# Side-chain swaps in an antibody Fv against a TnsA domain protein

The target was the TnsA endonuclease N-terminal domain-containing protein from the Rhizobium/Agrobacterium group.

Target sequence: MNPSNAEGHATRDAVRTDGGRFRPFGTVRCSNPPYFRSQLSRDLGCLLDVDDDVVAWSCRPYGMEAALRDIEWEGPPPDFMATYSNGREVYLHVTEDRVDPEVTEAAACRQLWHRFVQASEINAASHRLQNARDLLKYANYRTPLGDRIRLLAALEQEGSASVAECLSVFREIAPMAGLSSLILNRFVAVDLDAGLISPDTVVRVFGS

Starting heavy (HC) and light (LC) variable domains, each numbered sequentially: VH: QVQLVQSGAEVKKPGSSVKVSCKASGYNFTSYGMHWVRQAPGQGLEWMGWIYPGNGYTQYNEKFKGRVTITADKSTSTAYMELSSLRSEDTAVYYCARLSPIVSYWGQGTTVTVSS VL: DIQMTQSPSSLSASVGDRVTITCKASQNIDSFLAWYQQKPGKAPKSLISSAKILQSGVPSRFSGSGSGTDFTLTISSLQPEDFATYFCQQFYDTPYTFGQGTKVEIK

Predicted starting complex, target first:
Amino acid sequence: MNPSNAEGHATRDAVRTDGGRFRPFGTVRCSNPPYFRSQLSRDLGCLLDVDDDVVAWSCRPYGMEAALRDIEWEGPPPDFMATYSNGREVYLHVTEDRVDPEVTEAAACRQLWHRFVQASEINAASHRLQNARDLLKYANYRTPLGDRIRLLAALEQEGSASVAECLSVFREIAPMAGLSSLILNRFVAVDLDAGLISPDTVVRVFGS
Amino acid sequence: QVQLVQSGAEVKKPGSSVKVSCKASGYNFTSYGMHWVRQAPGQGLEWMGWIYPGNGYTQYNEKFKGRVTITADKSTSTAYMELSSLRSEDTAVYYCARLSPIVSYWGQGTTVTVSS
Amino acid sequence: DIQMTQSPSSLSASVGDRVTITCKASQNIDSFLAWYQQKPGKAPKSLISSAKILQSGVPSRFSGSGSGTDFTLTISSLQPEDFATYFCQQFYDTPYTFGQGTKVEIK
């Protein structure tokens, strides 16, 4: 579904077309080409990528067409489908404030999981969201094996280390790109909620 | 139409490994989880683990952790389950399955017999 | 792990009988339960999903009910082709688990 299907006219003065075109900084678990119809949906995409329970997610998913037809839904289609570690596949609508329970009920009648995600829920995760945005700038980096082995060995020996200490381990990649890639790919973990990532932030082996 | 076609029956010695294949067709292989379930003779079904083929994410039943490896080849739409250090208790029919709240699809099963 | 307790383990019935099979989960699984039919030498076949939803091509004599922890599969008038083993399965959380099965035999 394209919410910007309103009539538009391409002009020489594209200045009035603001940042309404919403592009990811990067993604690590989006299974198809990223597409966001709002900044809010892009923010949820960031949160999905750092949600330890999310295995993968996709934009503009197929599958709810019949359920939406059953209730003659005139709003947008689901923004995402997320696959969780418990095997569940959940369709997600991003919304500012409006919740339309008939959509979720129509999905349930078709044996589909569905929920709305409101702006208040997304914005309540403010440190997590900003940390996710910062990390995802490095989504396309691949930490070399030698650097990964060195860091994981140090963390297994010491139990934990600060970000500052972890950065000194990298020899083959820019350290912040290397560390961010290991966090995004769930080799190591930091607390994303307590505050913004800083040199003092504690790093542990993922799942420890 | 969704089809899951598995490799043929195997006879194995204790201590060896077996690798069962499951070729999927009729749906987007990389977008849905693939599960492995076994059934020993005269017994119920036992979930072994699953893979998300799009990114290789796996989760295993703790009972089999250390002995089971589930993989996927996106280019051939084929999932694999390898069970190592085989014991006589591993004699069973092994199924691949796309398990879903809407509909589940099952392979035809692969009989693995472990005997000395 | 979520334990699925199925009863009875076997039953004998005549064509035309009403058959009831129960499945109890060790914790709340909402409606995330499936019922399967399995005949000897064959893979399980989906009958019921989401506790109550009849799968395409499954005769209307099959029905499912329940939510939370207690679930029931009912065959309203048993037919010769219904002699098989029936399993419930939860897909609320991993590891996915199955009932031990109920073998329905001709009396």

Every structure and binding outcome here is a computed prediction, not a measurement.

## Trial 1: HC I102F and LC Y96E

The HC I102F, LC Y96E variant seemed, in the prediction, to bind far less strongly than the starting design. HC I102 had rested against target Q111 and L112, and LC Y96 had hydrogen-bonded to the backbone of target N86. No reliable pose emerged afterward. Crowding by phenylalanine or burial of the glutamate's charge could have been responsible.

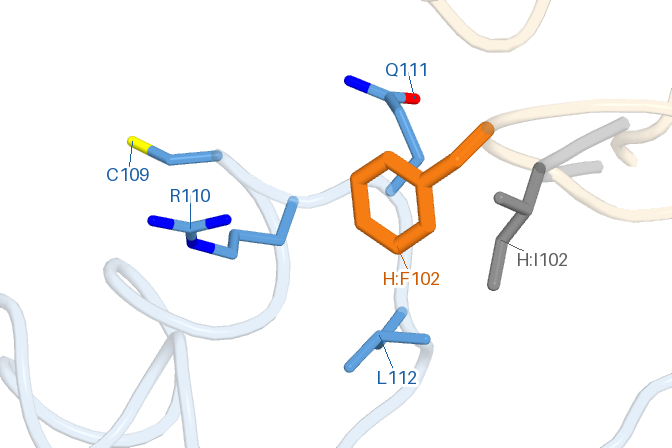
HC I102F near target C109, R110, Q111 and L112, with the old side chain gray, the new one orange and target residues blue. These views use one predicted model apiece and draw its polar contacts as dashes; some don't hold up in repeat predictions, and the text doesn't count them.

## Trial 2: LC Y96L

As I read the prediction, LC Y96L was a loss for binding relative to the start. Leucine has no hydroxyl, and the hydrogen bond to target N86 gave way to a glancing contact. A greasy side chain may have been a poor neighbor for this polar loop.

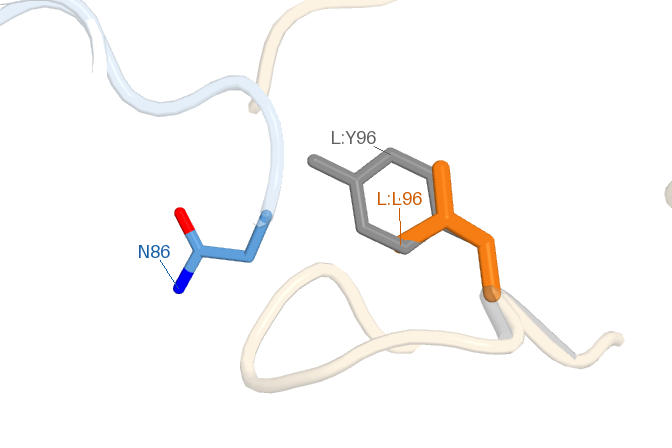
LC Y96L beside target N86, with the old binder overlaid on the new pose.

## Trial 3: LC T94I

Predicted binding after LC T94I was about the same, so the starting design stayed. Both β-branched side chains lay against target N86, suggesting that the threonine hydroxyl mattered little.

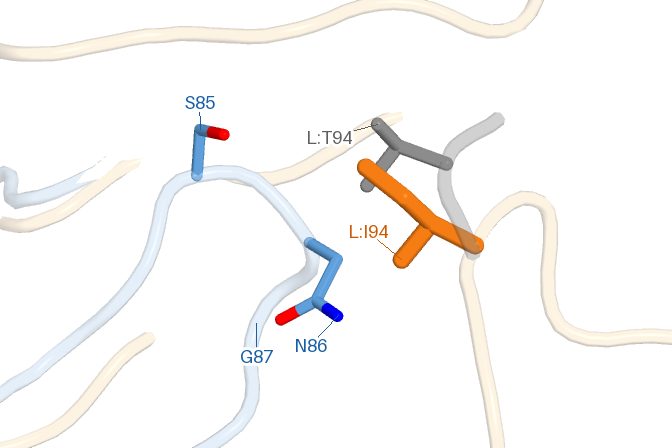
LC T94I near target S85, N86 and G87.

## Trial 4: LC T94D

The computed outcome of LC T94D was a complex far less stable than the starting one. Threonine had touched target N86, but the variant could not be placed with confidence. Since isoleucine was tolerated, the likely problem was aspartate's charge, which is costly to remove from water.

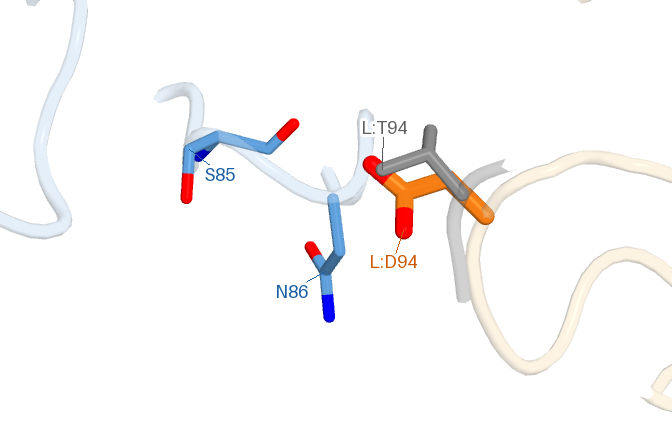
LC T94D near target S85 and N86.

## Trial 5: HC Y57F and LC F32N

Following HC Y57F and LC F32N, the target was expected to be bound worse than by the starting design. HC F57 kept the contact with target V55 and added S85, while LC N32 still met target W113. Asparagine probably offered that tryptophan less surface than phenylalanine had, though neither swap was tested alone.

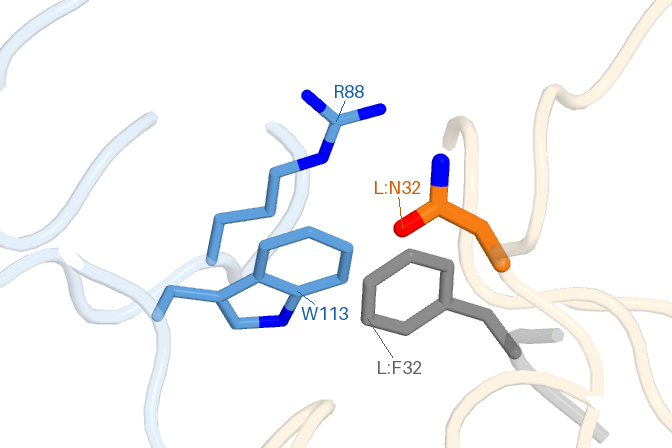
LC F32N with target R88 and W113.

## Trial 6: HC Y52L

The HC Y52L variant formed a tighter predicted complex than the start and became the best design so far. Tyrosine had covered target strand residues V55, A56 and T83, whereas leucine reached only T83. New hydrogen bonds ran from the backbone of HC G33 to target E89 and from that of LC Y92 to target N86. The smaller side chain may have let the binder settle closer.

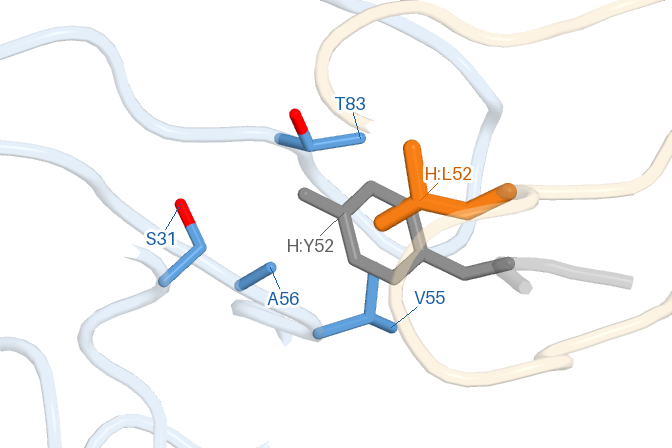
HC Y52L among target S31, V55, A56 and T83.

## Trial 7: HC Y32L and HC P101N

With HC Y32L and HC P101N added, the modeled variant appeared to bind more strongly than the best design so far, and both swaps were carried forward. HC L32 stayed against target E89 but gave up tyrosine's contact with target M81 and hydrogen bond to target Y91. HC P101 had leaned on target Y91 and L112; asparagine instead touched target E89 and W113 and hydrogen-bonded to the E89 backbone.

HC R98 also gained a salt bridge to target E89. Better pairing around this glutamate plausibly helped, but neither swap could be credited alone.

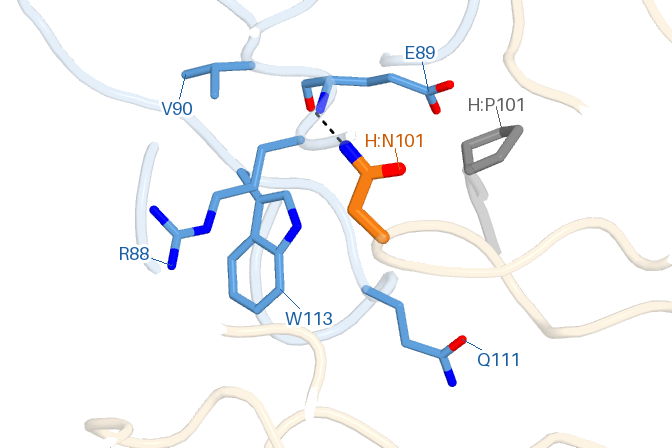
HC P101N with target R88, E89, V90, Q111 and W113, the old binder overlaid on the new pose.

## Trial 8: LC I53L and LC Y96S

I read LC I53L with LC Y96S as a predicted loss against the best design so far. LC I53 had touched target helix residues A108 and C109, and leucine kept only A108. LC S96 lost the hydrogen bond to target N86. HC W50 gained a bond to the target S85 backbone and HC I102 reached target Q111, apparently without compensating.

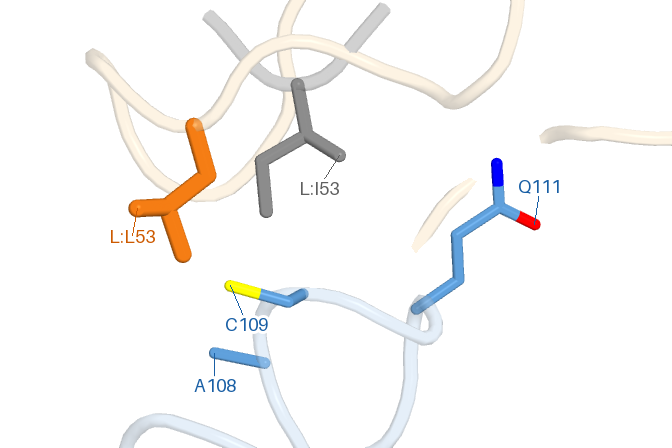
LC I53L near target A108, C109 and Q111.

## Trial 9: HC G33H and HC L52V

Modeled binding after HC G33H and HC L52V was far weaker than for the best design so far. HC H33 lost glycine's backbone bond to target E89 and lay against target T83, while HC V52 left T83 and only grazed target V55 and A56. The pose shifted, adding contacts with target Q111 but separating HC L32 from target E89 and HC W50 from target S85. Histidine may have been too bulky for the glycine's place.

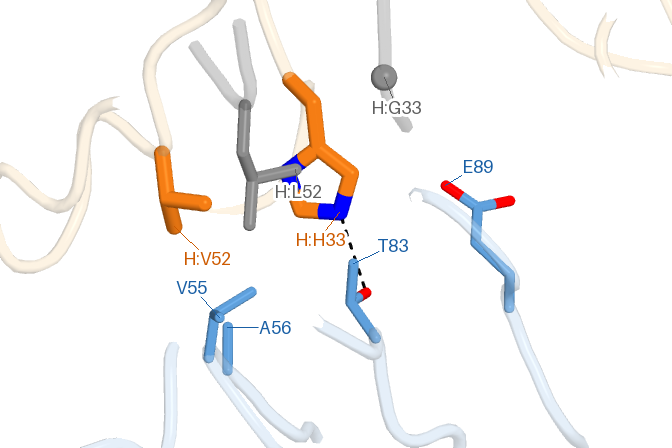
HC G33H and HC L52V with target V55, A56, T83 and E89.

## Trial 10: HC R98F and LC Y92W

The predicted effect of HC R98F with LC Y92W was to greatly destabilize the complex of the best design so far. HC R98 had paired with target E89, and the LC Y92 backbone had bonded to target R88. The variant had no trustworthy pose, but phenylalanine cannot form a salt bridge, making it a reasonable suspect.

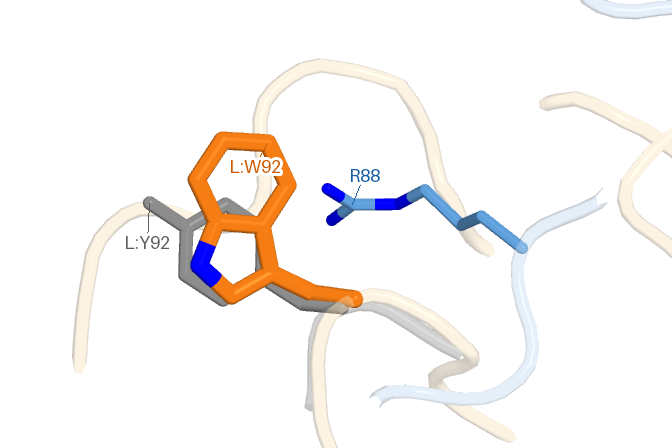
LC Y92W beside target R88, with the variant overlaid on the earlier design's pose.

## Trial 11: LC F32Y and LC Y92F

Following LC F32Y and LC Y92F, the target was expected to be bound about as well as by the best design so far, and neither swap was kept. LC Y32 still lay against target R88 and W113. The LC F92 backbone kept the bond to target R88 and added one to N86, while LC I53 lost target C109 and LC Q55 lost its bond to target Q111. The rings seemed to matter more than their hydroxyls.

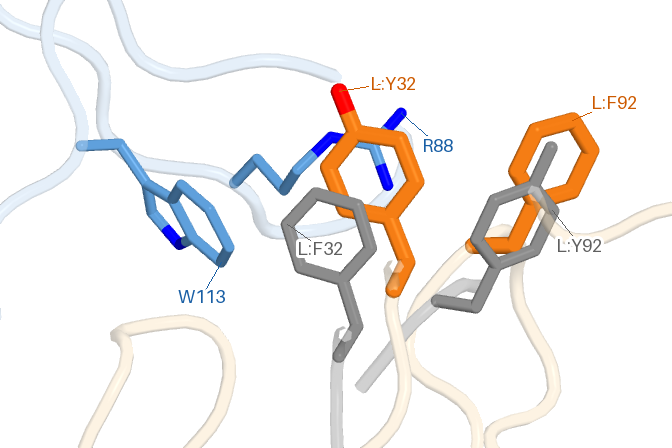
LC F32Y and LC Y92F with target R88 and W113.

## Trial 12: LC F91L and LC Y92T

The LC F91L, LC Y92T variant formed a much looser predicted complex than the best design so far. LC F91 had brushed target R88, and leucine brushed W113 instead. LC T92 kept the backbone bond to target R88 and added a side-chain bond. Despite new contacts with target Q111, LC F32 lost target R88, and LC I53 lost target A108 and C109. The two rings may have supported the surrounding LC surface.

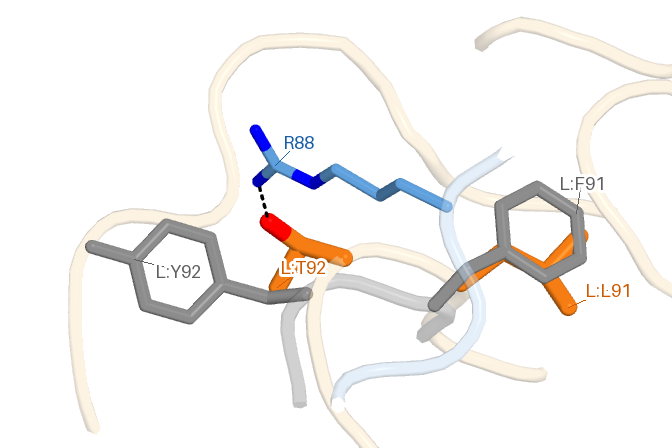
LC Y92T and LC F91L beside target R88.

## Trial 13: HC V103I and LC Y96S

The HC V103I, LC Y96S variant seemed, as modeled, to bind more strongly than the best design so far, and both swaps were kept. HC V103 had grazed target Q111 and LC Y96 had bonded to target N86, yet neither replacement made steady target contact.

The benefit looked indirect: HC W50 gained contact with target N86 and a bond to the S85 backbone, and HC S100 bonded to the target Q111 backbone. The S85 bond had also accompanied serine in trial 8, so serine may have made room for HC W50. The opposite outcomes showed why a swap must be judged with its partner.

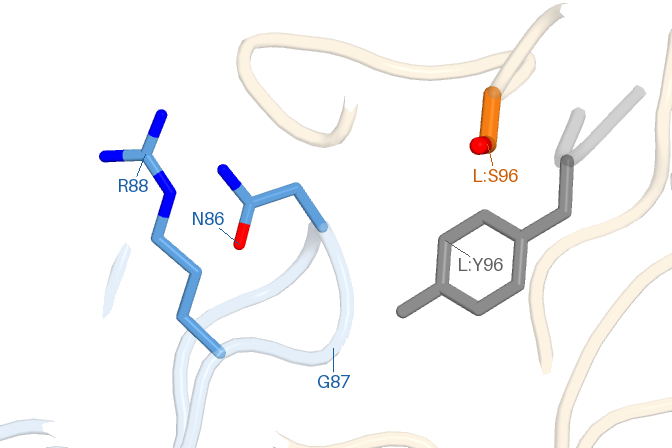
LC Y96S near target N86, G87 and R88.

## Trial 14: HC S31R and HC N101H

By my reading, HC S31R with HC N101H was a large predicted loss against the new best design so far. HC R31, like serine, only skimmed target M81 and T83, adding faint contacts with target S31 and N32. HC N101 had by now rested on target Q111 and W113, and histidine kept only W113. HC I102 gained target L112, but HC S100 lost its bond to target Q111, perhaps because the ring disturbed that HC loop.

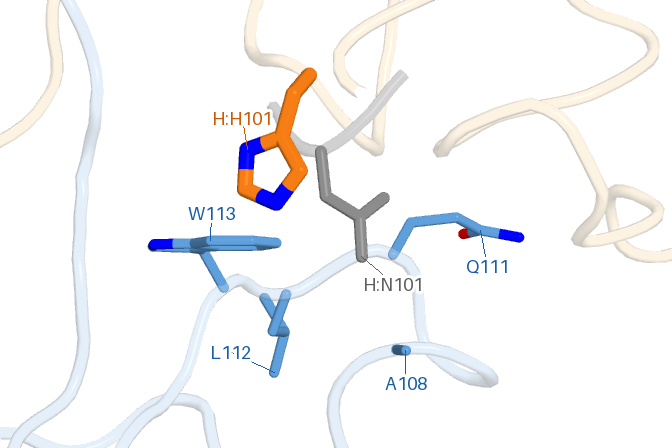
HC N101H with target A108, Q111, L112 and W113.

## Trial 15: HC R98M

Computed binding after HC R98M was far weaker than for the best design so far. Methionine, long but uncharged, lost the salt bridge to target E89 and found no lasting partner. HC W50 also lost target N86, and HC S100 and N101 lost target Q111. This lone swap suggested that the charge pair anchored the wider interface.

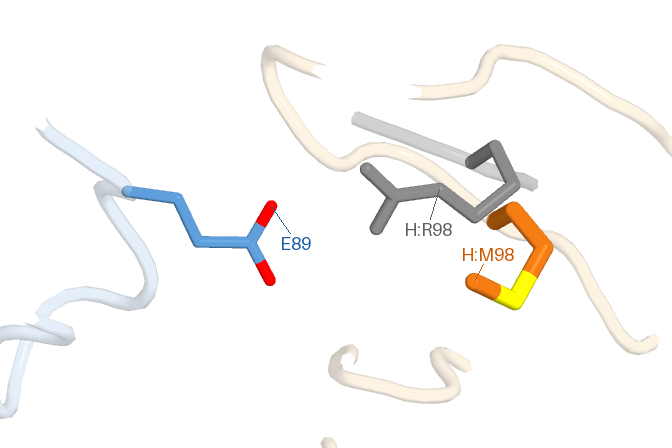
HC R98M beside target E89.

## Trial 16: HC Y57A and LC F91Y

The modeled outcome of HC Y57A with LC F91Y was a far less stable complex than that of the best design so far. HC Y57 had spanned target V55 and S85, while alanine reached only V55. LC Y91 preserved both the backbone bond to target R88 and the contact with W113. HC W50 lost target N86, and HC S100 lost its bond to target Q111. The missing ring, the added hydroxyl or both could have unsettled the fit.

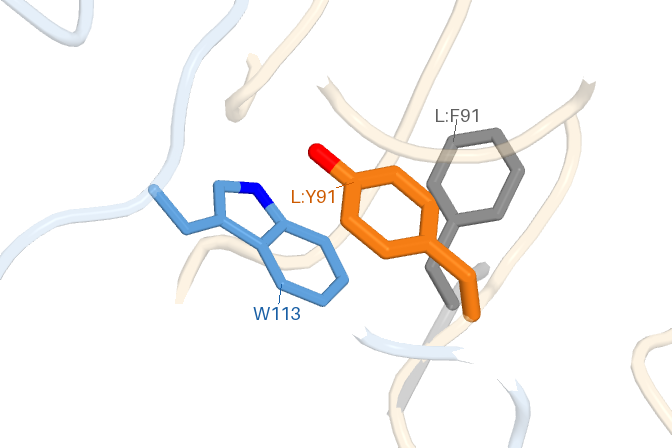
LC F91Y beside target W113.

## The final design

The overall best came from trial 13 and carried HC Y32L, Y52L, P101N and V103I with LC Y96S. It was predicted to bind far better than the start, through a confidently modeled interface.

Final sequences: VH: QVQLVQSGAEVKKPGSSVKVSCKASGYNFTSLGMHWVRQAPGQGLEWMGWILPGNGYTQYNEKFKGRVTITADKSTSTAYMELSSLRSEDTAVYYCARLSNIISYWGQGTTVTVSS VL: DIQMTQSPSSLSASVGDRVTITCKASQNIDSFLAWYQQKPGKAPKSLISSAKILQSGVPSRFSGSGSGTDFTLTISSLQPEDFATYFCQQFYDTPSTFGQGTKVEIK

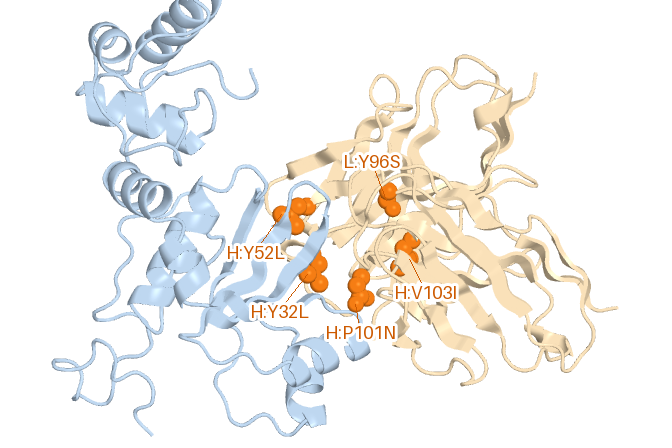
The whole final complex, with the target pale blue, the binder pale orange and side chains that differ from the start as orange spheres.

## What this target wants from a binder

The predictions favored a positive partner for target E89, supplied by HC R98 and flanked by HC L32 and the backbone of HC G33. Around target V55 and T83 to G87, they favored rings at HC 50 and 57 with a smaller leucine at HC 52. Serine at LC 96 was part of a gain only alongside HC I103.

Target R88 and W113 suited aromatic residues at LC 32, 91 and 92, the last two bonding through their backbones. Target Q111 suited the small polar HC S100 and N101, while LC I53 covered the neighboring helix.

The predictions disfavored removing the charge at HC 98, or placing aspartate at LC 94 or leucine at LC 96. Less certainly, because the swaps came in pairs, they disfavored added bulk at HC 33, 101 and 102 and the loss of rings at HC 57 and LC 32, 91 and 92.